# Designing a minibinder for the UPF0235 protein CME64_12610

The target, CME64_12610 from a Halobacteriovoraceae bacterium: MAEEDWYSPIGENEVVIHLKVIPGASKNEVVGPYDGMLKVKLCAPPVDGKANKELIKYLSKITHSSRGDFKILSGLKSKTKKIQCRSSVVPFISDCFA

The starting binder, 92 residues long: SEELLKEAVEKVKEINKIGGDDKDTLYYKAQIFLEGYEYILDYGNEEDLKIVRDAFIDVVNISYYYDDDPEFKEIIKKMDKAVDKFEEKGLL

Predicted complex (target, then binder):
Amino acid sequence: MAEEDWYSPIGENEVVIHLKVIPGASKNEVVGPYDGMLKVKLCAPPVDGKANKELIKYLSKITHSSRGDFKILSGLKSKTKKIQCRSSVVPFISDCFA
Amino acid sequence: SEELLKEAVEKVKEINKIGGDDKDTLYYKAQIFLEGYEYILDYGNEEDLKIVRDAFIDVVNISYYYDDDPEFKEIIKKMDKAVDKFEEKGLL
Repeated sequence: MAEEDWYSPIGENEVVIHLKVIPGASKNEVVGPYDGMLKVKLCAPPVDGKANKELIKYLSKITHSSRGDFKILSGLKSKTKKIQCRSSVVPFISDCFA
Repeated sequence: SEELLKEAVEKVKEINKIGGDDKDTLYYKAQIFLEGYEYILDYGNEEDLKIVRDAFIDVVNISYYYDDDPEFKEIIKKMDKAVDKFEEKGLL
């Protein structure tokens, strides 16, 4: 579980994902780990709230969970973000780039 | 005043303790936060600012969960302003 640089354990059943957003893409896509972060392409402009909303929506869809399972802890106006979620989502995200 | 600040901080502190992820509970949290956060940003000490930042993180994420719900339209609009205020204070 803790061997990947793109997330860190927090508490018993949660992780913090270290995420880099690449905005302005033609489609939403998990690119994969790079430089200690998970790179995610978003089909959204690099506009504060719109990118964050799209990110939450996309992550919930690909992990078959609800939007409320994801909390952006830092980086609300940055492409580099920390996102709290349950550890159970990690395998779903890993499958996107494996 | 100090009493108004204390009241605002106590209400926000209670938001941080409320459990539940249902829509009505999250709406209530957002309403209380939006009523008090500016006063705390203006007059709060370092501990008060930590408390209000914790509530801010919860509420701003609520605005992402319900971004297409008309009941949350005004909350979302006010949260966009709050993000700017927290950025100005260096609390993002």

The target site combines helical residues (G49, K50, N52, K53, I56, R67, G68), a strand from K71 to S74, and loop residues F70, L76 and K77. The binder meets it mainly with helix 3, the following loop and helix 4. Structures and outcomes are computed, not measured: each effect comes from comparing predicted interfaces. Every step makes one or more swaps in the template, the best binder so far.

1. What happens with D68E, in the loop after helix 3? The variant ranks far lower than the starting template. Binder D68 forms a salt bridge with target R67. Glutamate keeps the charge but adds a carbon, so reach may matter, though the variant has no reliable placement in which to check this.

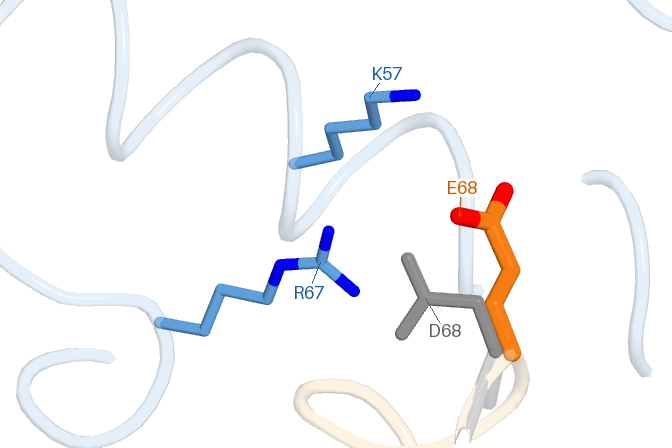
D68E is overlaid on the template's pose near target K57 and R67, with the old side chain gray, the new one orange and target residues blue. Only one of the repeated predictions is pictured each time, with dashes for its possible hydrogen bonds; the text follows the consensus of the predictions, so the two can differ.

2. How does I57L/N61Y fare in helix 3? The modelled interaction gets much weaker. Binder I57 only grazes the target strand, while N61 rests against target K71 and I72 and hydrogen-bonds to the I72 backbone. A bulky tyrosine may be unable to keep that bond, but the new geometry is uncertain and this step cannot separate the swaps.

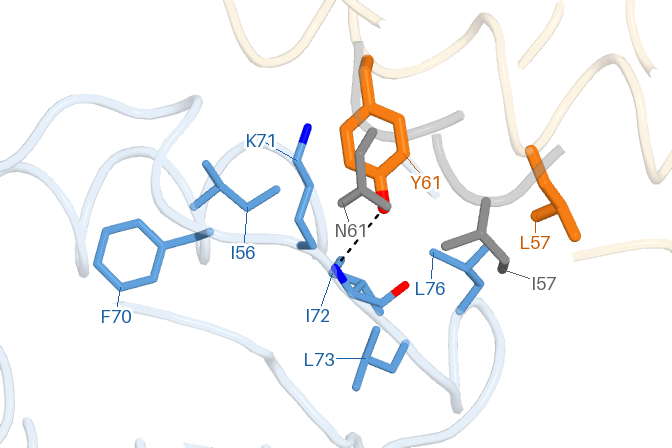
I57L/N61Y is shown with target K71, I72, L73 and their neighbours.

3. What does a larger ring do, with Y65W in helix 3? It is predicted to destabilize the complex greatly. Binder Y65 lies against target I56, R67, G68 and F70 and hydrogen-bonds to the F70 backbone. Tryptophan is wider and lacks the hydroxyl, which may not suit this template's arrangement; no trustworthy pose emerges.

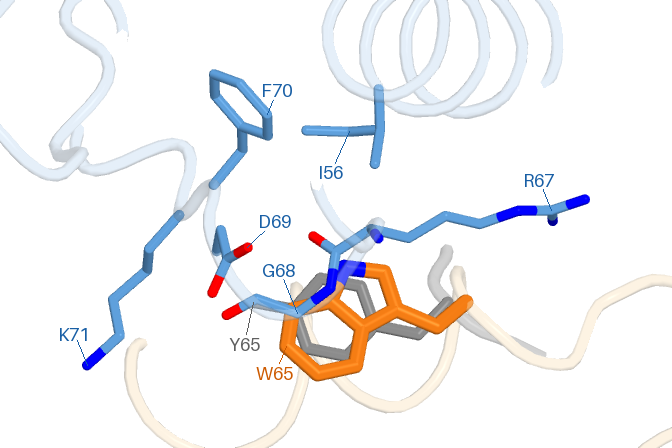
Y65W is overlaid on the template's pose near target I56, R67, G68 and F70.

4. What follows from E87Q in helix 4? The design underperforms badly in silico. Binder E87 touches target K77 and forms a salt bridge with it. Glutamine has a similar shape without the charge, so lost attraction is a plausible cause, although the variant's contacts cannot be read with confidence.

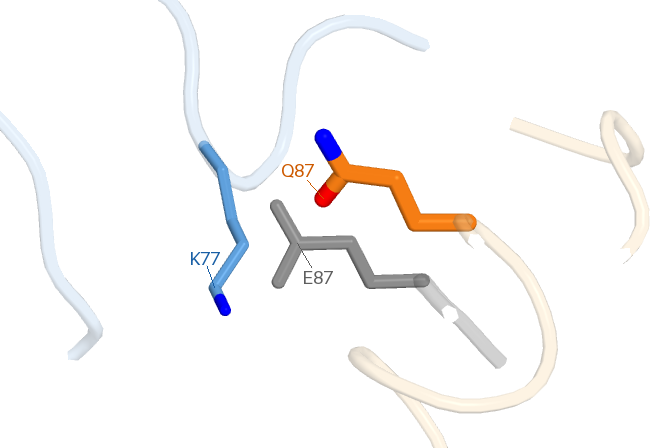
E87Q is shown beside target K77.

5. Where does V60S/N61Y, in helix 3, rank? Far lower than the template. Binder V60 makes a hydrophobic contact with target L76, for which serine is small and polar, and tyrosine again replaces the amide that binds the target strand. Either could explain why the binder finds no dependable position.

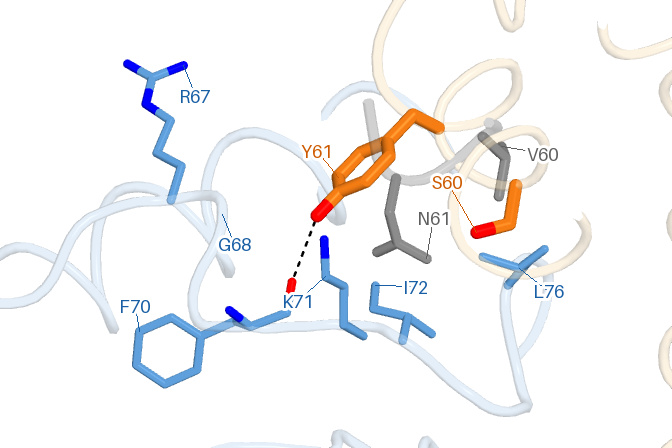
V60S/N61Y is shown with target residues including K71, I72 and L76.

6. What if the loop after helix 3 takes D67I? The modelled interaction gets stronger, and this becomes the template. Binder D67 touches target K53 and pairs with R67; isoleucine instead lies against target G49, K50 and K53, where the glycine and lysine stems probably offer it a nonpolar surface. Meanwhile, binder D21 gains a salt bridge and a backbone hydrogen bond to target R67, and binder Y64 trades contact with target I72 for G49.

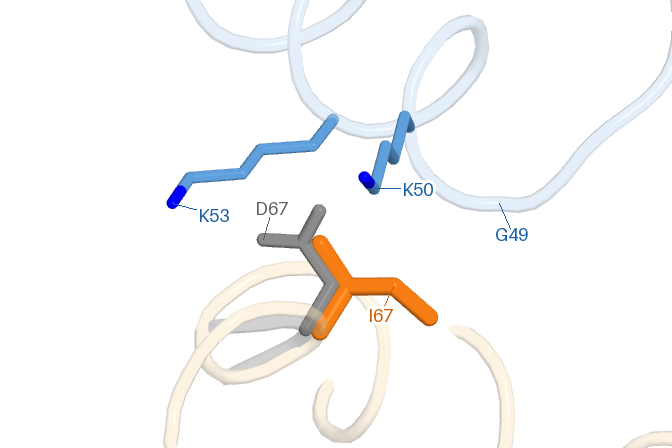
D67I is shown near target G49, K50 and K53, with the old binder overlaid on the new pose.

7. How does I57V/E87L, spanning helices 3 and 4, compare? It ranks lower. Valine keeps the contact that binder I57 makes with target L73, and in this template position 87 has no lasting partner before or after the swap. Binder R53 gains a hydrogen bond to the target L73 backbone, while binder I67 loses target K53. These shifts do not clearly explain the drop.

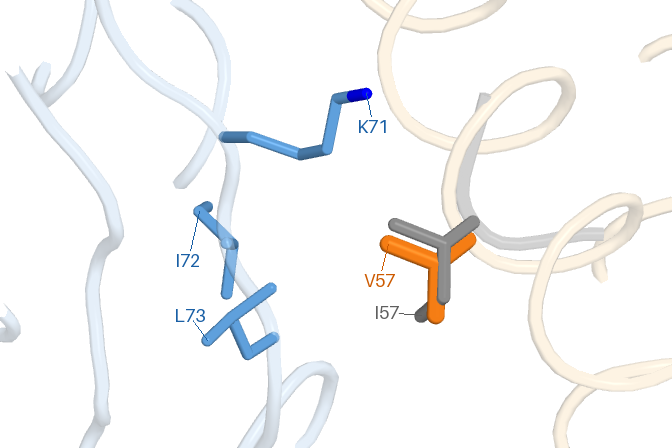
I57V is shown beside target K71, I72 and L73.

8. What comes of adding acids to the binder with K50E/I67E? The pair is predicted to destabilize the complex severely. Binder K50, in helix 3, has no stable contact with the target, whereas I67 covers target G49, K50 and K53. Glutamate may fit that patch poorly despite the lysines, but the pose is unresolved and either swap could be responsible.

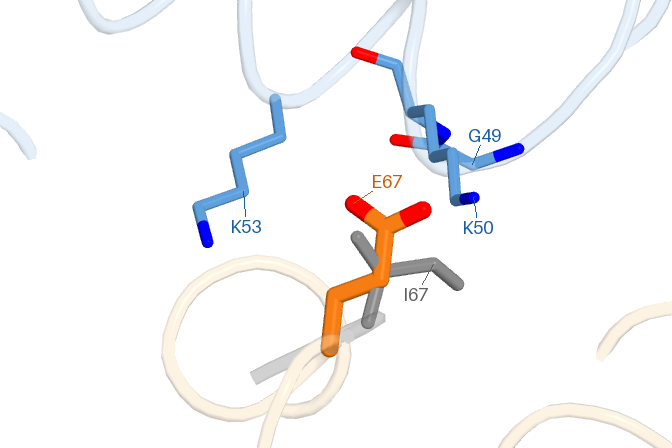
I67E is shown with target G49, K50 and K53.

9. And the loop swaps D21A/I67M? Together they underperform the template in silico. Alanine gives up the bonds from binder D21 to target R67, and methionine reaches target G49 and K53 but not K50. Binder Y66, D68 and D80 also lose polar links to target R67, K50 and K77, respectively. This thinner polar network may account for the decline.

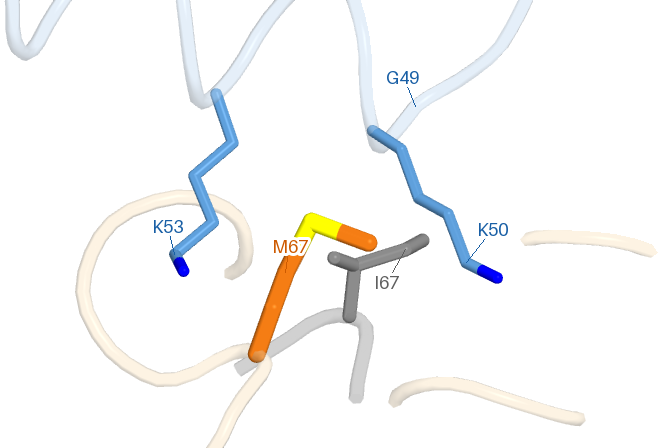
I67M is shown against target G49, K50 and K53.

10. What is the effect of Y65W/I76Y? The design ranks higher and becomes the template. Binder W65 keeps contact with target R67 but loses the tyrosine's contact with target I56 and its bond to the R67 backbone. In helix 4, where I76 has no regular partner, Y76 hydrogen-bonds to the target G49 backbone. Y65W alone ranks far lower in step 3, so Y76, the inherited I67 or both may make the difference.

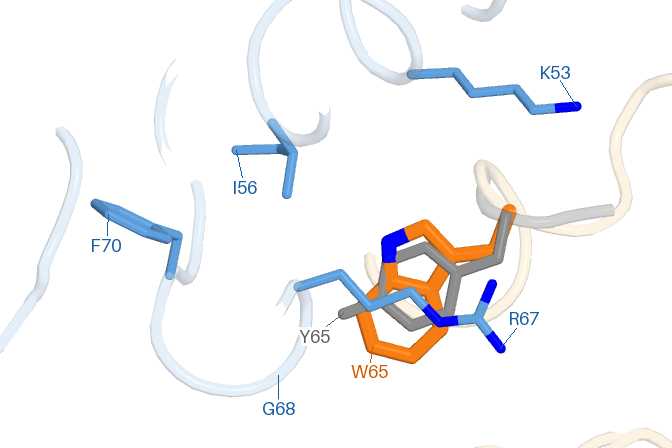
Y65W is shown among target K53, I56, R67, G68 and F70.

11. What does N61Y do on its own? The modelled interaction becomes far weaker. Tyrosine holds no consistent contact with the target, so this position loses its fit against target K71 and I72 and its backbone hydrogen bond. Binder Y64 also shifts from target N52 and L76 toward I56 and I72. This suggests that N61Y contributes to the results of steps 2 and 5.

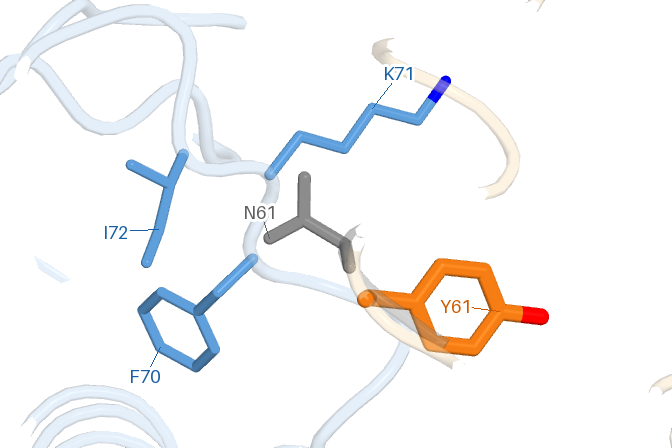
N61Y is shown beside target F70, K71 and I72.

12. And V60S by itself? It ranks far below the template. Valine sits against target L76, whereas serine scarcely reaches it, and binder Y66 loses its hydrogen bond to target R67. The leucine appears to need a nonpolar partner here.

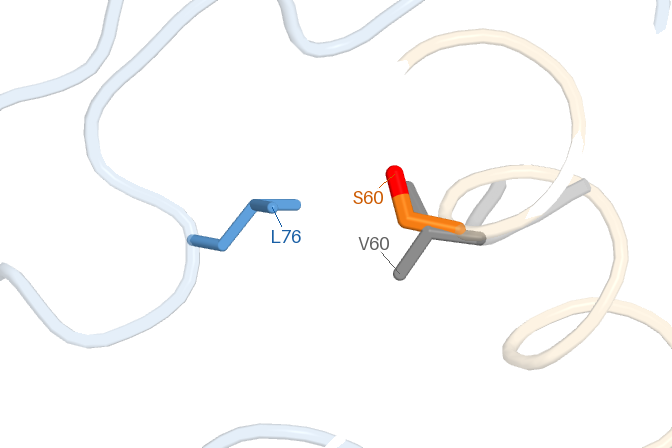
V60S is shown next to target L76.

13. How does N61R behave? It underperforms by a wide margin in silico. The complex is too uncertain to inspect, but arginine puts a long, positive side chain near target K71. Taken with N61Y, this suggests that asparagine's short amide has the reach that suits the target I72 backbone.

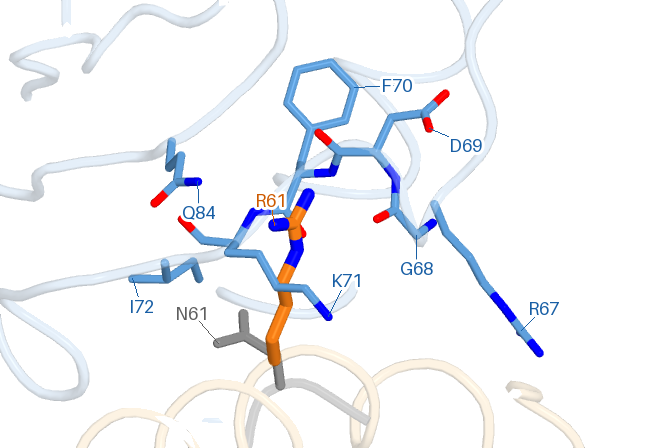
N61R is overlaid on the template's pose near target R67 through I72 and Q84.

14. What about R53I/Y64D in helix 3? The modelled interaction weakens sharply. Binder R53 only brushes target L73, but Y64 contacts target G49, N52 and L76 and hydrogen-bonds to N52. Aspartate cannot span that surface, making it the likelier cause, though the swaps are not isolated and no clear pose results.

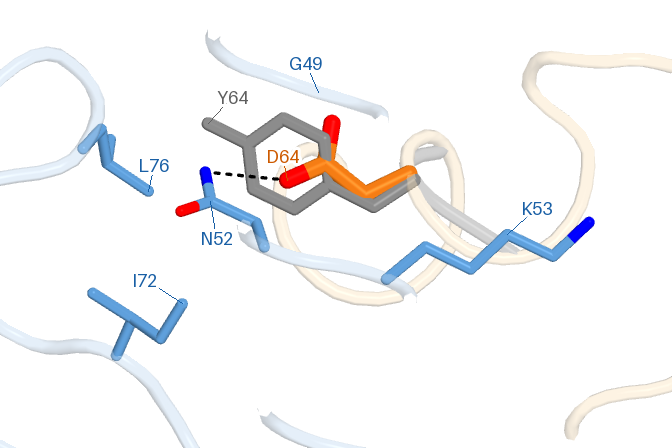
Y64D is shown with target G49, N52, K53, I72 and L76.

15. What does a longer side chain bring, with V60Q? A far lower rank. Like serine, glutamine hardly meets target L76. Binder D68 also loses its salt bridge to target K53, and binder Y76 its bond to target G49. Short or long, a polar side chain seems a poor substitute for valine's compact, branched surface.

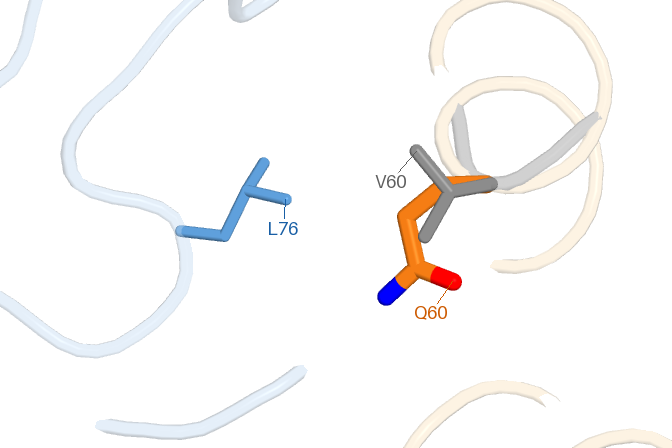
V60Q is shown beside target L76.

16. How does the template respond to Y66K/D84E? The swaps are predicted to destabilize the complex greatly. Binder Y66, in helix 3, hydrogen-bonds to target R67, and binder D84, in helix 4, pairs with target K77. Lysine may be repelled by this basic surface, and glutamate may misalign the salt bridge, but without a credible pose neither idea can be checked.

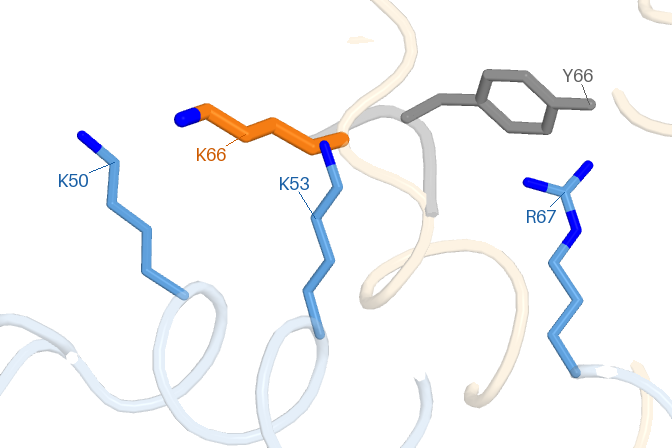
Y66K is overlaid on the template's pose near target K50, K53 and R67.

17. What changes with V83L in helix 4? The variant heavily underperforms in silico. Valine touches both target L76 and K77, while leucine keeps only L76. Binder F56 loses target L76, binder I57 loses target L73, and binder D21 loses its salt bridge to target R67. The extra bulk may nudge the binder out of position.

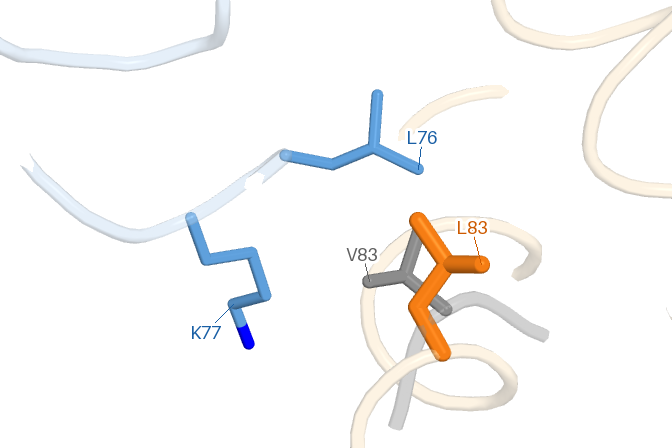
V83L is shown with target L76 and K77.

The best design overall comes from step 10. It carries D67I/Y65W/I76Y, ranks far higher than the start and has a confidently predicted interface.

Its sequence: SEELLKEAVEKVKEINKIGGDDKDTLYYKAQIFLEGYEYILDYGNEEDLKIVRDAFIDVVNISYWYIDDPEFKEIYKKMDKAVDKFEEKGLL

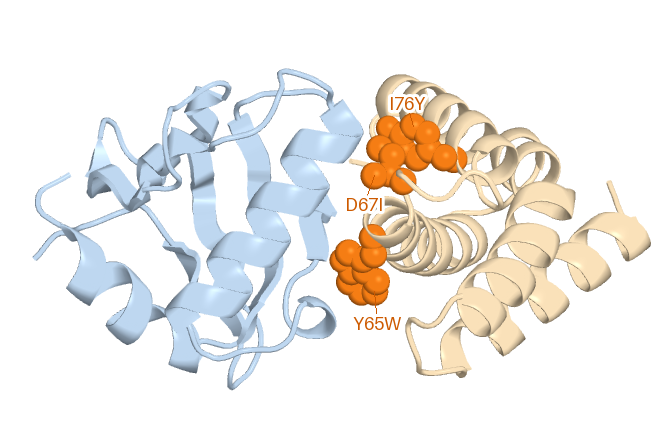
The final complex shows the target in pale blue and the binder in pale orange, with the side chains changed by D67I/Y65W/I76Y as orange spheres.

For this target, the predictions favor an interface centred on binder helix 3. A short amide, N61, bonds to the target I72 backbone, and an aromatic side chain, Y64, spans target G49, N52 and L76. Nonpolar binder residues F56, V60 and V83 surround target L76, with compact valine preferred at 60 and 83. They also favor binder I67 against target G49 and K50 and, alongside it, the binder pair W65 and Y76, whose separate contributions in that setting are unknown.

Around this core, the favored design meets positive charge with acids: binder D21 pairs with target R67, binder D58 with target K71, binder D68 with target K50 and K53, and binder D80 and D84 with target K77. The predictions argue against polar side chains at binder position 60, large ones at 61 and extra bulk at 83. They also advise care with conservative swaps, since D68E and V83L each add just one carbon and each ranks far lower.